The starting design is an 89-residue minibinder that rests its third and fourth helices mainly against the loops of its target, a pentapeptide repeat-containing protein from Sporolactobacillus.

Target sequence: MVIEKKTVMLEDLEEGSVLNHCDIESTSERKLLSGIQFNHCSFLIDDFTKTEILDCSFTHCEFSNFNFHKAILYRDTFSVCKFMGTNFIQSTFKDTTFTDCLMTYANFSEAKCTGVRFETNKMNECSFQKVQMKKMEFDRSWIDGIDFSETVLKEINLSSCDFETIRIDVNRAKGLKINQFQATALIASFGIRVVE

Starting binder: MTLEEALEKIAELVEKNNALRDKKLQEELNKLMREAKRSGKLNPTKLLEVLSEMLKSAGLSRKEQFKFMDDVFEILFRLTDDGEFEIER

A model of the two together, with the target as the first chain:
Amino acid sequence: MVIEKKTVMLEDLEEGSVLNHCDIESTSERKLLSGIQFNHCSFLIDDFTKTEILDCSFTHCEFSNFNFHKAILYRDTFSVCKFMGTNFIQSTFKDTTFTDCLMTYANFSEAKCTGVRFETNKMNECSFQKVQMKKMEFDRSWIDGIDFSETVLKEINLSSCDFETIRIDVNRAKGLKINQFQATALIASFGIRVVE
Amino acid sequence: MTLEEALEKIAELVEKNNALRDKKLQEELNKLMREAKRSGKLNPTKLLEVLSEMLKSAGLSRKEQFKFMDDVFEILFRLTDDGEFEIER
């Protein structure tokens, strides 16, 4: 059940396994991870295209520049992980939380997200272009340069986040919640000067 | 990296960037660091909140803030290779 400081094949892992400081290999083209905890693990493969990840937790894992194109993530948690430039294009997320992660340049374009929480992440320059969002939470995160173009922002609350620039479509922003300082920054991002 | 090493690196980073301008935030950081030493457990979320507020009050450029936070996230990422999430006395 607990595996420490070993190299393992992803396909050999059983539900309920806890891996600490392991190197993870895989030979499967289609990957399924279910009910596994990964702590300080190194994934020796970076292609997770169409991979299904269910009920997994990851702490201190590196996924920068990994390919999760069309992956399905369901009831997963990521804590203190790195996703610099990670490709989540057309992925599906449900009931999944990212906490204390470094996610600059991560690309969620065309994803479908239901019940996803981003808490205290560095998400500068992330793309959320053309994303279907339902029950989304962005909490106390750095999101300067985030791109929400072509994304409906109804009921999205960014008031606890930090940004100076943000890309949105005004006609899709009805219902977006921001604070007073963010309103000034948003107007300035359109080239309008706010005085006094 | 051990908890003690991580706390030392965080303190050095704050000093190097002259970010210690607000006495209330300085007290908050010191309290968080003392609690971490006592419990053996550092709360990454709370640390990020305090440091982010310190940067806003310190007058750093956005580029300097961006670099500072990258360094903080890297420290947090490397923490606990020795199991330092466990409670220490």
């Amino acid at each position: 059940m607990v595996i420490e400081k070993k190299t393992v094949m992803l396909e050999d892992l059983e539900e309920g396994s806890v891996l600490n400081h392991c190197d993870i290999e895989s030979t499967s083209e289609r990957k399924l991870l279910s009910g596994i905890q990964f702590n300080h693990c190194s994934f020796l493969i970076d292609d997770f295209t169409k991979t299904e990840i269910l009920d997994c937790s990851f702490t201190h894992c590196e996924f920068s520049n990994f390919n999760f194109h069309k992956a399905i993530l369901y009831r997963d948690t990521f804590s203190v992980c790195k996703f610099m430039g990670t490709n989540f294009i057309q992925s599906t997320f449900k009931d999944t939380t990212f906490t204390d992660c470094l996610m600059t340049y991560a690309n969620f374009s065309e994803a479908k997200c239901t019940g996803v929480r981003f808490e205290t992440n560095k998400m500068n320059e992330c793309s959320f272009q053309k994303v279907q969002m339902k029950k989304m939470e962005f909490d106390r995160s750095w999101i300067d340069g985030i791109d929400f173009s072509e994304t409906v922002l109804k009921e999205i609350n960014l008031s606890s986040c930090d940004f100076e620039t943000i890309r949105i479509d005004v006609n899709r922003a009805k219902g977006l919640k921001i604070n007073q300082f963010q309103a000034t920054a948003l107007i300035a991002s359109f080239g309008i000067r706010v005085v006094e | 990296m051990t908890l003690e090493e991580a706390l030392e690196k965080i303190a050095e980073l704050v000093e190097k960037n002259n970010a210690l301008r607000d006495k209330k935030l300085q007290e908050e950081l010191n309290k968080l660091m003392r609690e971490a030493k006592r419990s053996g457990k550092l709360n990454p979320t709370k640390l990020l909140e305090v440091l982010s507020e310190m940067l806003k009050s310190a007058g750093l450029s956005r580029k300097e803030q961006f670099k500072f936070m990258d360094d903080v996230f890297e420290i947090l990422f490397r923490l606990t290779d020795d199991g330092e999430f466990e409670i220490e006395r």

On the binder's third helix, Pro44, Thr45 and Leu48 gather around target Asp100, while Glu49 pairs with target Arg140. The fourth helix runs from target Asp162 and Glu164, past Lys122, to His60. All structures and effects described here are computed from models of the interface, and none is measured.

## Step 1: Position 45

Binder Thr45 hydrogen bonds to target Asp100 through both backbone and side chain. With p.Thr45Glu, is predicted binding stronger or weaker?

Much weaker, and the binder can no longer be placed with confidence. Glutamate probably costs the hydroxyl's hydrogen bond while setting one negative charge against another. Thr45 stays.

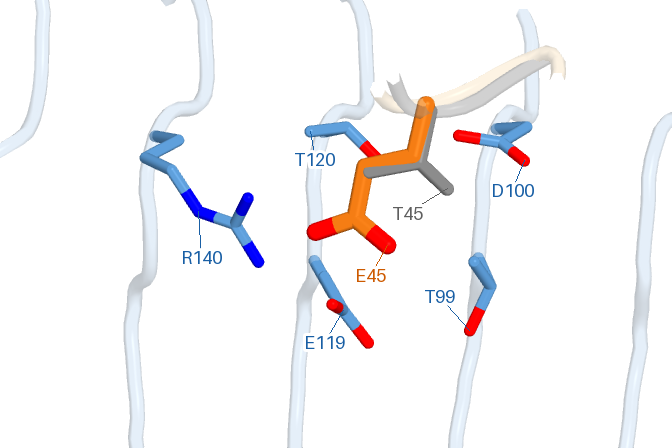
p.Thr45Glu is laid onto the earlier pose near target Asp100, Thr120 and Arg140, with the old side chain gray, the new one orange and target residues blue. In every panel, a dashed line is a polar contact in that particular model; the text follows the consensus of the predictions, so the two can differ.

## Step 2: Position 79

Leu79, in the loop after the binder's fourth helix, makes a backbone hydrogen bond to target His60. Does p.Leu79Ile sacrifice predicted binding strength?

No, modelled strength improves, and this becomes the best design so far. Ile79 only grazes target His40 and His60, so the contacts do not explain the gain.

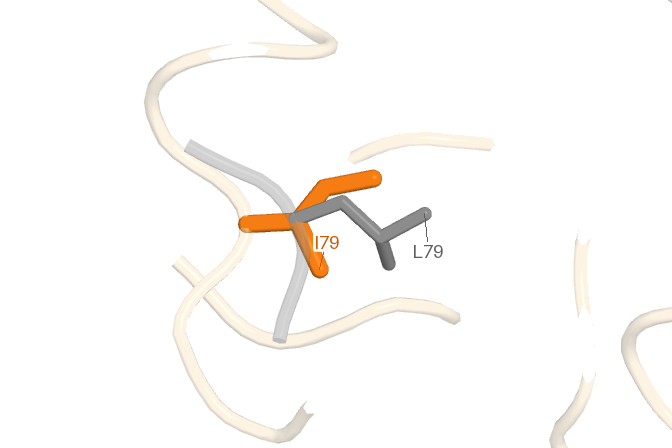
p.Leu79Ile is shown with no target residue close enough to draw.

## Step 3: Position 77

Phe77, on the binder's fourth helix, lies against target His60, Cys61, Glu62 and Lys82. Is p.Phe77Ile expected to impair binding?

Yes, predicted binding is impaired, and Phe77 stays. Ile77 meets target Val80, Lys82 and Leu102, while binder Ile79 gains a backbone hydrogen bond to target His40. The shorter, branched side chain apparently cannot cover the ring's patch.

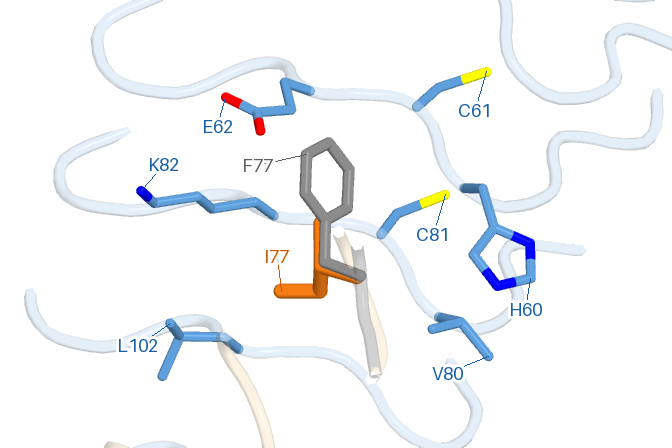
p.Phe77Ile appears among target His60, Cys61, Glu62, Val80, Lys82 and Leu102.

## Step 4: Position 73

One turn earlier, binder Phe73 nestles among target Asp100, Cys101, Leu102, Asn121 and Lys122. Does p.Phe73Ile gain or lose predicted affinity against the best design so far?

It loses a great deal in the model, which finds no reliable placement. Isoleucine is hydrophobic too, so the ring's size and flatness are probably what this site needs. Phe73 is kept.

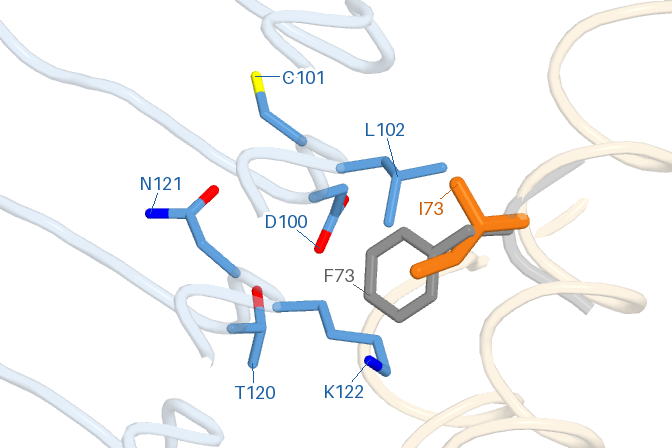
p.Phe73Ile is overlaid on the earlier pose beside target Asp100, Leu102, Asn121 and Lys122.

## Step 5: Position 66

In the best design so far, Phe66 on the fourth helix leans on target Asp144. How would you characterise the predicted effect of p.Phe66Asp?

Favourable: computed binding improves, and Asp66 is carried forward with Ile79. It hydrogen bonds to target Asn124, although binder Arg62 stops packing against target Glu164. A small polar group plausibly suits this polar patch better than a ring, even with an acid nearby.

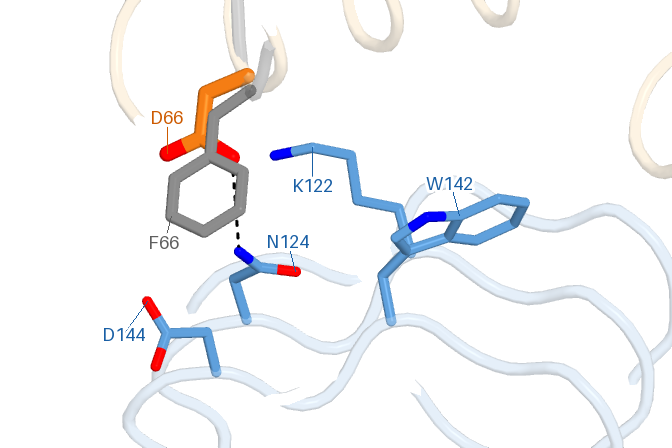
p.Phe66Asp is shown with target Lys122, Asn124, Trp142 and Asp144.

## Step 6: Position 88

Glu88, in the binder's tail, has no lasting contact with the target. Should we expect stronger or weaker binding from p.Glu88Gly?

Neither; the predictions are about equal, and the mutation is not kept. Gly88 just brushes target Thr99, probably too lightly to matter.

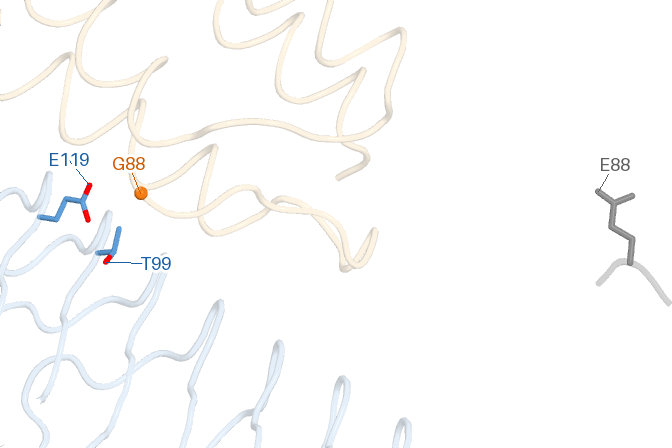
p.Glu88Gly appears near target Thr99 and Glu119, with the old binder laid onto the new pose.

## Step 7: Position 48

Leu48, on the binder's third helix, presses against target Asp100. Does p.Leu48Gln sacrifice modelled binding strength?

Yes, predicted strength falls sharply, so Leu48 stays. Gln48 hydrogen bonds to Asp100, and binder Phe85 comes to rest on target His60. The new bond probably fails to repay the loss of nonpolar packing and the cost of stripping water from an amide.

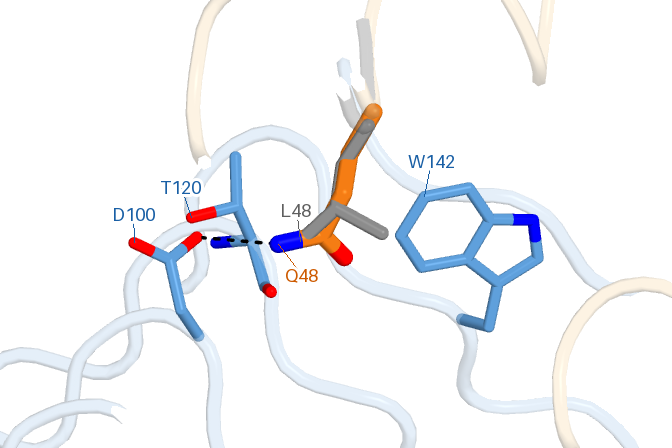
p.Leu48Gln is shown beside target Asp100, Thr120 and Trp142.

## Step 8: Position 8

Glu8, on the binder's first helix, makes no consistent target contact. Does p.Glu8Asp impair predicted binding?

No; computed binding is left essentially intact. Asp8 finds no steady partner either, as seems natural for a similar acid away from the interface. The best design so far keeps Glu8.

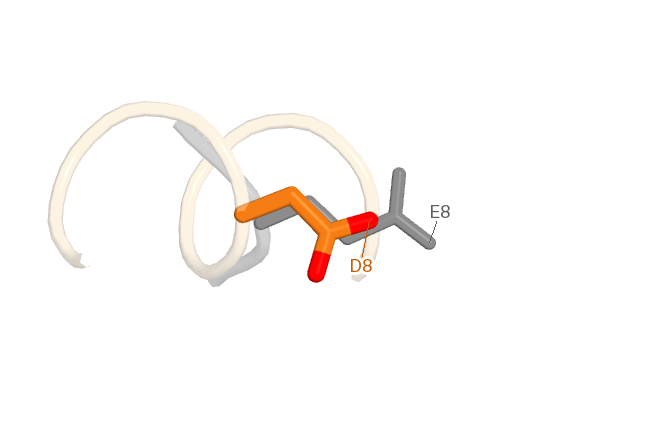
p.Glu8Asp is shown with no target residue near enough to include.

## Step 9: Position 74

Glu74, on the binder's fourth helix, forms a salt bridge with target Lys82. Would p.Glu74Tyr be expected to gain or lose affinity?

It loses predicted affinity and is set aside. Tyr74 only skims Lys82. Elsewhere, binder Ser52 gains a hydrogen bond to target Trp142, and binder Lys56 a salt bridge to target Asp162, but these apparently do not replace the original charge pair.

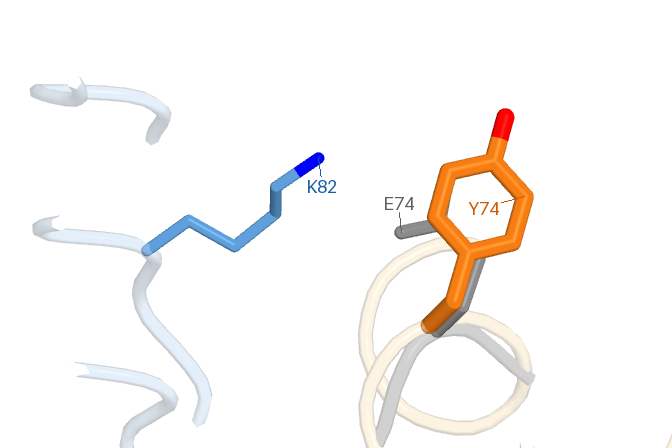
p.Glu74Tyr is shown next to target Lys82.

## Step 10: Position 81

Binder Asp81, a loop residue, makes only glancing contact with target His40. What effect does p.Asp81Tyr have on modelled binding?

A very unfavourable one: predicted binding suffers badly, and no dependable arrangement emerges. So faint a contact does not explain this, though the bulky ring might crowd the target or reshape the loop. Asp81 remains.

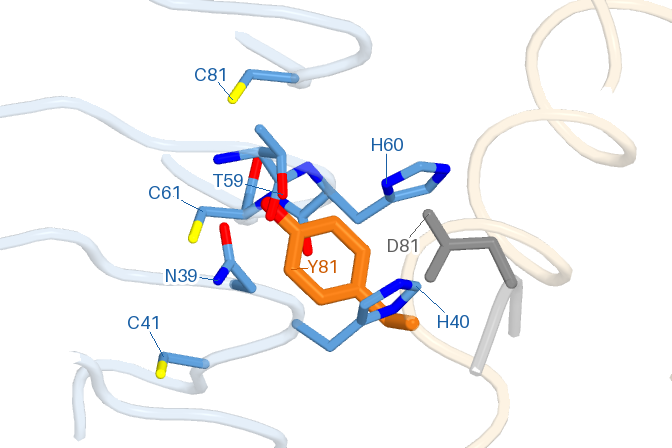
p.Asp81Tyr is laid onto the earlier pose near target Asn39, His40, Thr59 and His60.

## Step 11: Position 70

Asp70, on the binder's fourth helix, lies against target Lys122 and forms a salt bridge with it. Which word fits the predicted binding of p.Asp70Gly: stronger or weaker?

Weaker, by a wide margin, with the binder's position left uncertain. Glycine removes the charge pair and tends to loosen helices, and either could contribute. Asp70 stays.

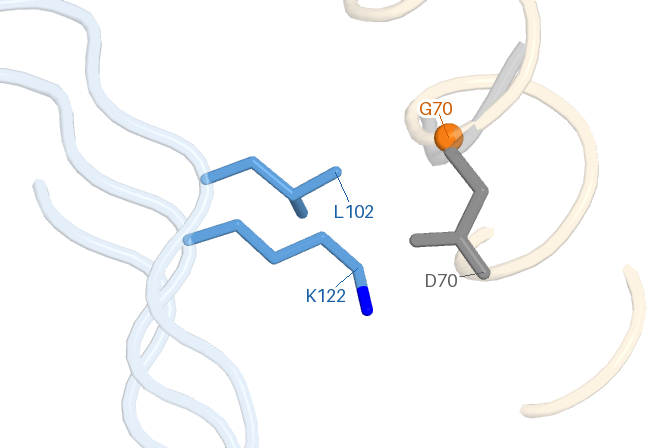
p.Asp70Gly is overlaid on the earlier pose beside target Leu102 and Lys122.

## Step 12: Position 77

Binder Phe77 still covers target His60, Cys61, Glu62 and Lys82. Does p.Phe77Ala give up predicted binding strength?

Yes, a great deal, and the model offers no trustworthy complex. A lone methyl group presumably leaves most of the ring's patch bare. The mutation is dropped.

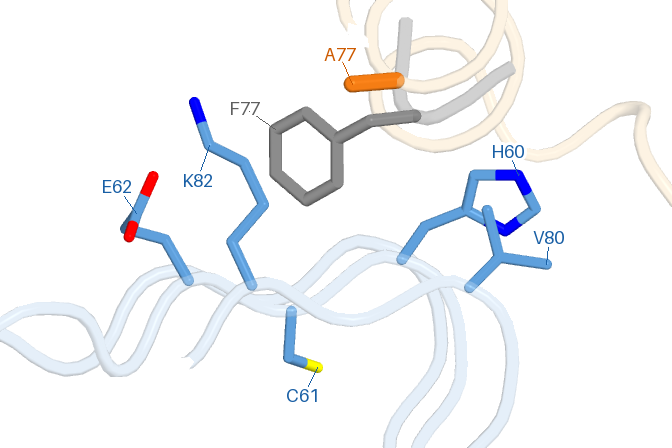
p.Phe77Ala is laid onto the earlier pose among target His60, Cys61, Glu62, Val80 and Lys82.

## Step 13: Position 79

Ile79, in the binder's loop, lightly touches target His40 and His60. Does p.Ile79Glu impair computed binding?

Yes, predicted binding is impaired, even though Glu79 makes backbone hydrogen bonds to both histidines. With leucine also trailing isoleucine, a nonpolar side chain branched near the backbone may support the loop best, but the contacts leave this open. Ile79 stays.

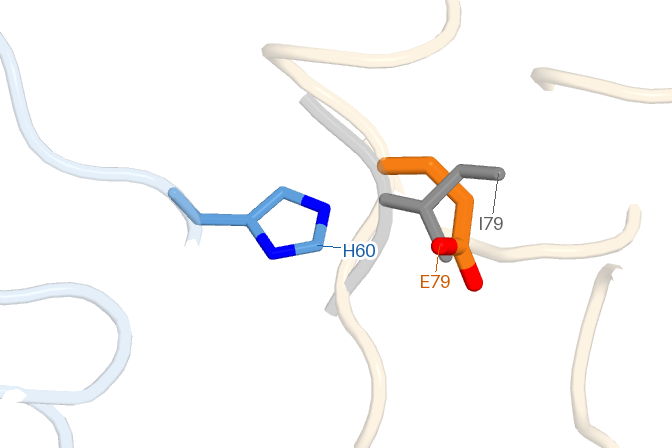
p.Ile79Glu is shown beside target His60.

## Step 14: Position 77

The target residues around binder Phe77 include polar His60, Glu62 and Lys82. Does p.Phe77Asn gain or lose modelled affinity?

Predicted affinity drops steeply, and the binder has no convincing placement. These neighbours probably serve as a packing surface, which a small amide covers poorly. Phe77 is retained.

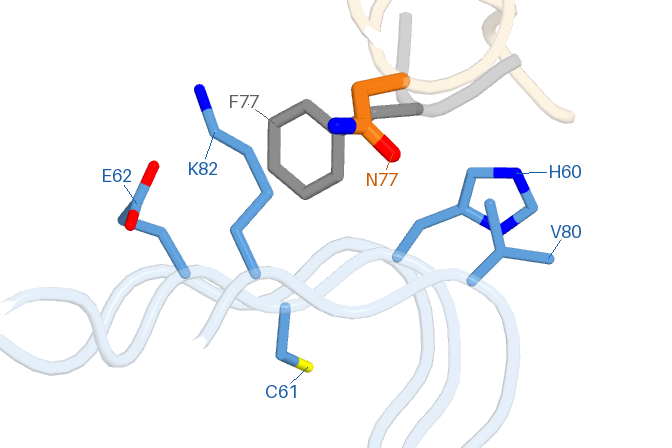
p.Phe77Asn is overlaid on the earlier pose with target His60, Cys61, Glu62 and Lys82.

## Step 15: Position 52

Ser52, on the binder's third helix, rests against target Trp142. How does p.Ser52Asn affect predicted binding?

The effect is neutral: computed binding is about unaltered, and Ser52 stays. Asn52 keeps the packing and adds a hydrogen bond to Trp142, which may merely replace one with water.

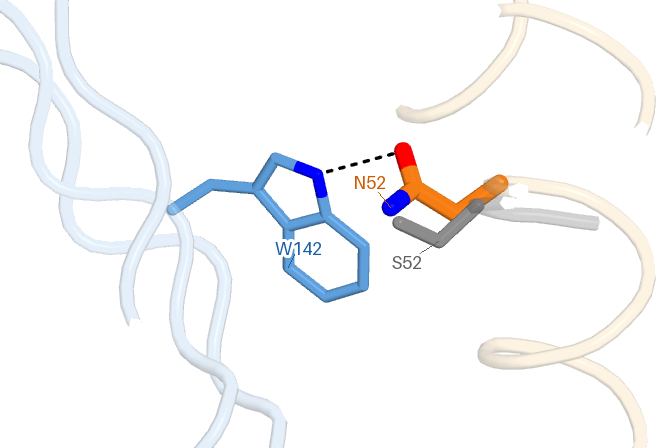
p.Ser52Asn is shown next to target Trp142.

## Step 16: Position 76

Leu76, near the end of the binder's fourth helix, makes a backbone hydrogen bond to target His60. Is p.Leu76Thr predicted to bind more strongly or more weakly?

Far more weakly, so Leu76 stays. Thr76 holds no steady target contact, and binder Glu49 and Phe77 lose their packing against target Arg140 and Glu62, respectively. Binder Ser52 gains a hydrogen bond to target Trp142 and binder Arg62 settles against target Asp144, but binder Asp66 also comes close to that like charge. Threonine, a poorer helix former, may unsettle the helix end and shift the whole interface.

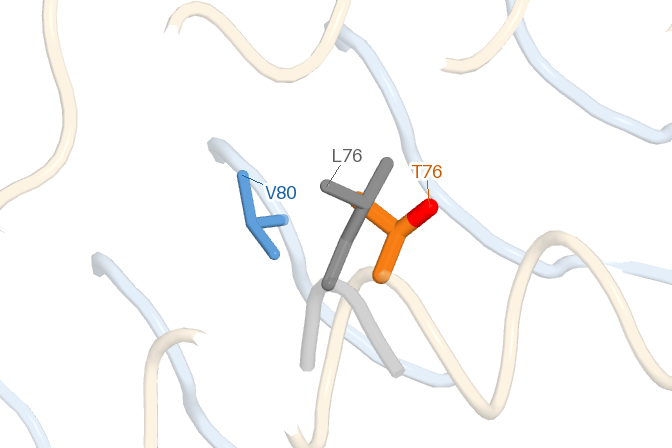
p.Leu76Thr is shown near target Val80.

## Step 17: Position 45

Binder Thr45 hydrogen bonds to target Asp100 and, in the best design so far, also touches target Thr120. Does p.Thr45Ile sacrifice predicted strength?

Yes, modelled strength falls heavily, and Thr45 stays. Ile45 retains only the Thr120 contact. Binder Pro44 leaves target Val80, and binder Leu48 trades target Asp100 for Trp142. New links from binder Ser52 to target Trp142 and binder Lys56 to target Asp162 do not compensate. Since glutamate also fares badly, threonine's small hydroxyl is the likely key.

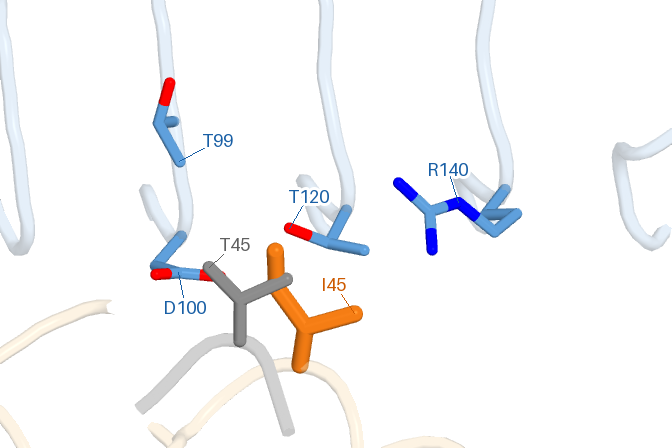
p.Thr45Ile appears with target Thr99, Asp100, Thr120 and Arg140.

## Step 18: Position 77

Binder Phe77 spans target His60, Cys61, Glu62 and Lys82. Does p.Phe77Gln impair modelled binding?

Yes, predicted binding is severely impaired, with no well-defined placement, and the mutation is discarded. Glutamine reaches further than asparagine but apparently cannot stand in for a broad nonpolar face either.

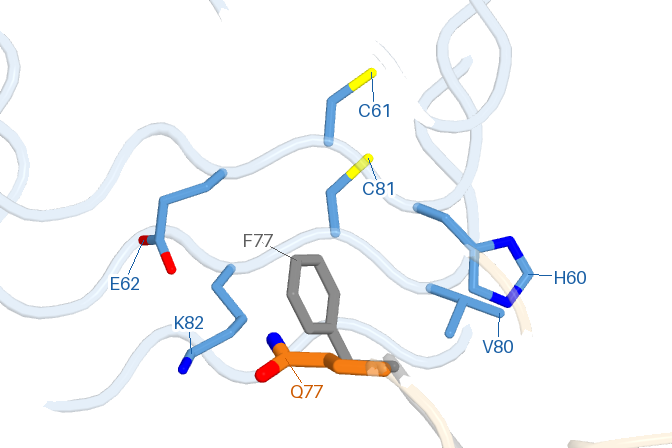
p.Phe77Gln is laid onto the earlier pose among target His60, Cys61, Glu62, Val80 and Lys82.

## What this target wants

The best design overall is p.Leu79Ile + p.Phe66Asp, which has a confidently modelled interface and is predicted to bind far better than the start.

Final binder: MTLEEALEKIAELVEKNNALRDKKLQEELNKLMREAKRSGKLNPTKLLEVLSEMLKSAGLSRKEQDKFMDDVFEILFRITDDGEFEIER

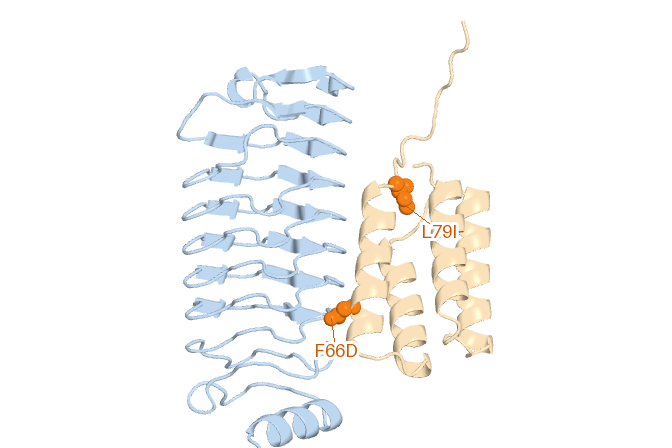
The whole final complex is shown with the target pale blue, the binder pale orange and the changed side chains, Asp66 and Ile79, as orange spheres.

The predictions favour aromatic rings at binder positions 73 and 77, with Phe73 against target Leu102 and its neighbours and Phe77 between target His60 and Lys82. Isoleucine falls short at both, and alanine or an amide at 77 costs still more. Around target Asp100, they favour the hydroxyl of binder Thr45 beside nonpolar Leu48.

They also favour acids at binder positions 70 and 74, facing target Lys122 and Lys82, and aspartate over phenylalanine at 66, facing target Asn124. Binder Glu49 and Arg62 add salt bridges, though no step tests them. Where the fourth helix gives way to loop, the models prefer Leu76, Ile79 and Asp81, for reasons that direct contacts do not settle. Binder positions 8, 52 and 88 tolerate the mutations tried.

The predictions argue against shrinking the rings at 73 and 77, removing the partners of the target's lysines, or pointing an acid at target Asp100. They also discourage giving up a nonpolar side chain at 48 or 79, even when new hydrogen bonds appear in exchange.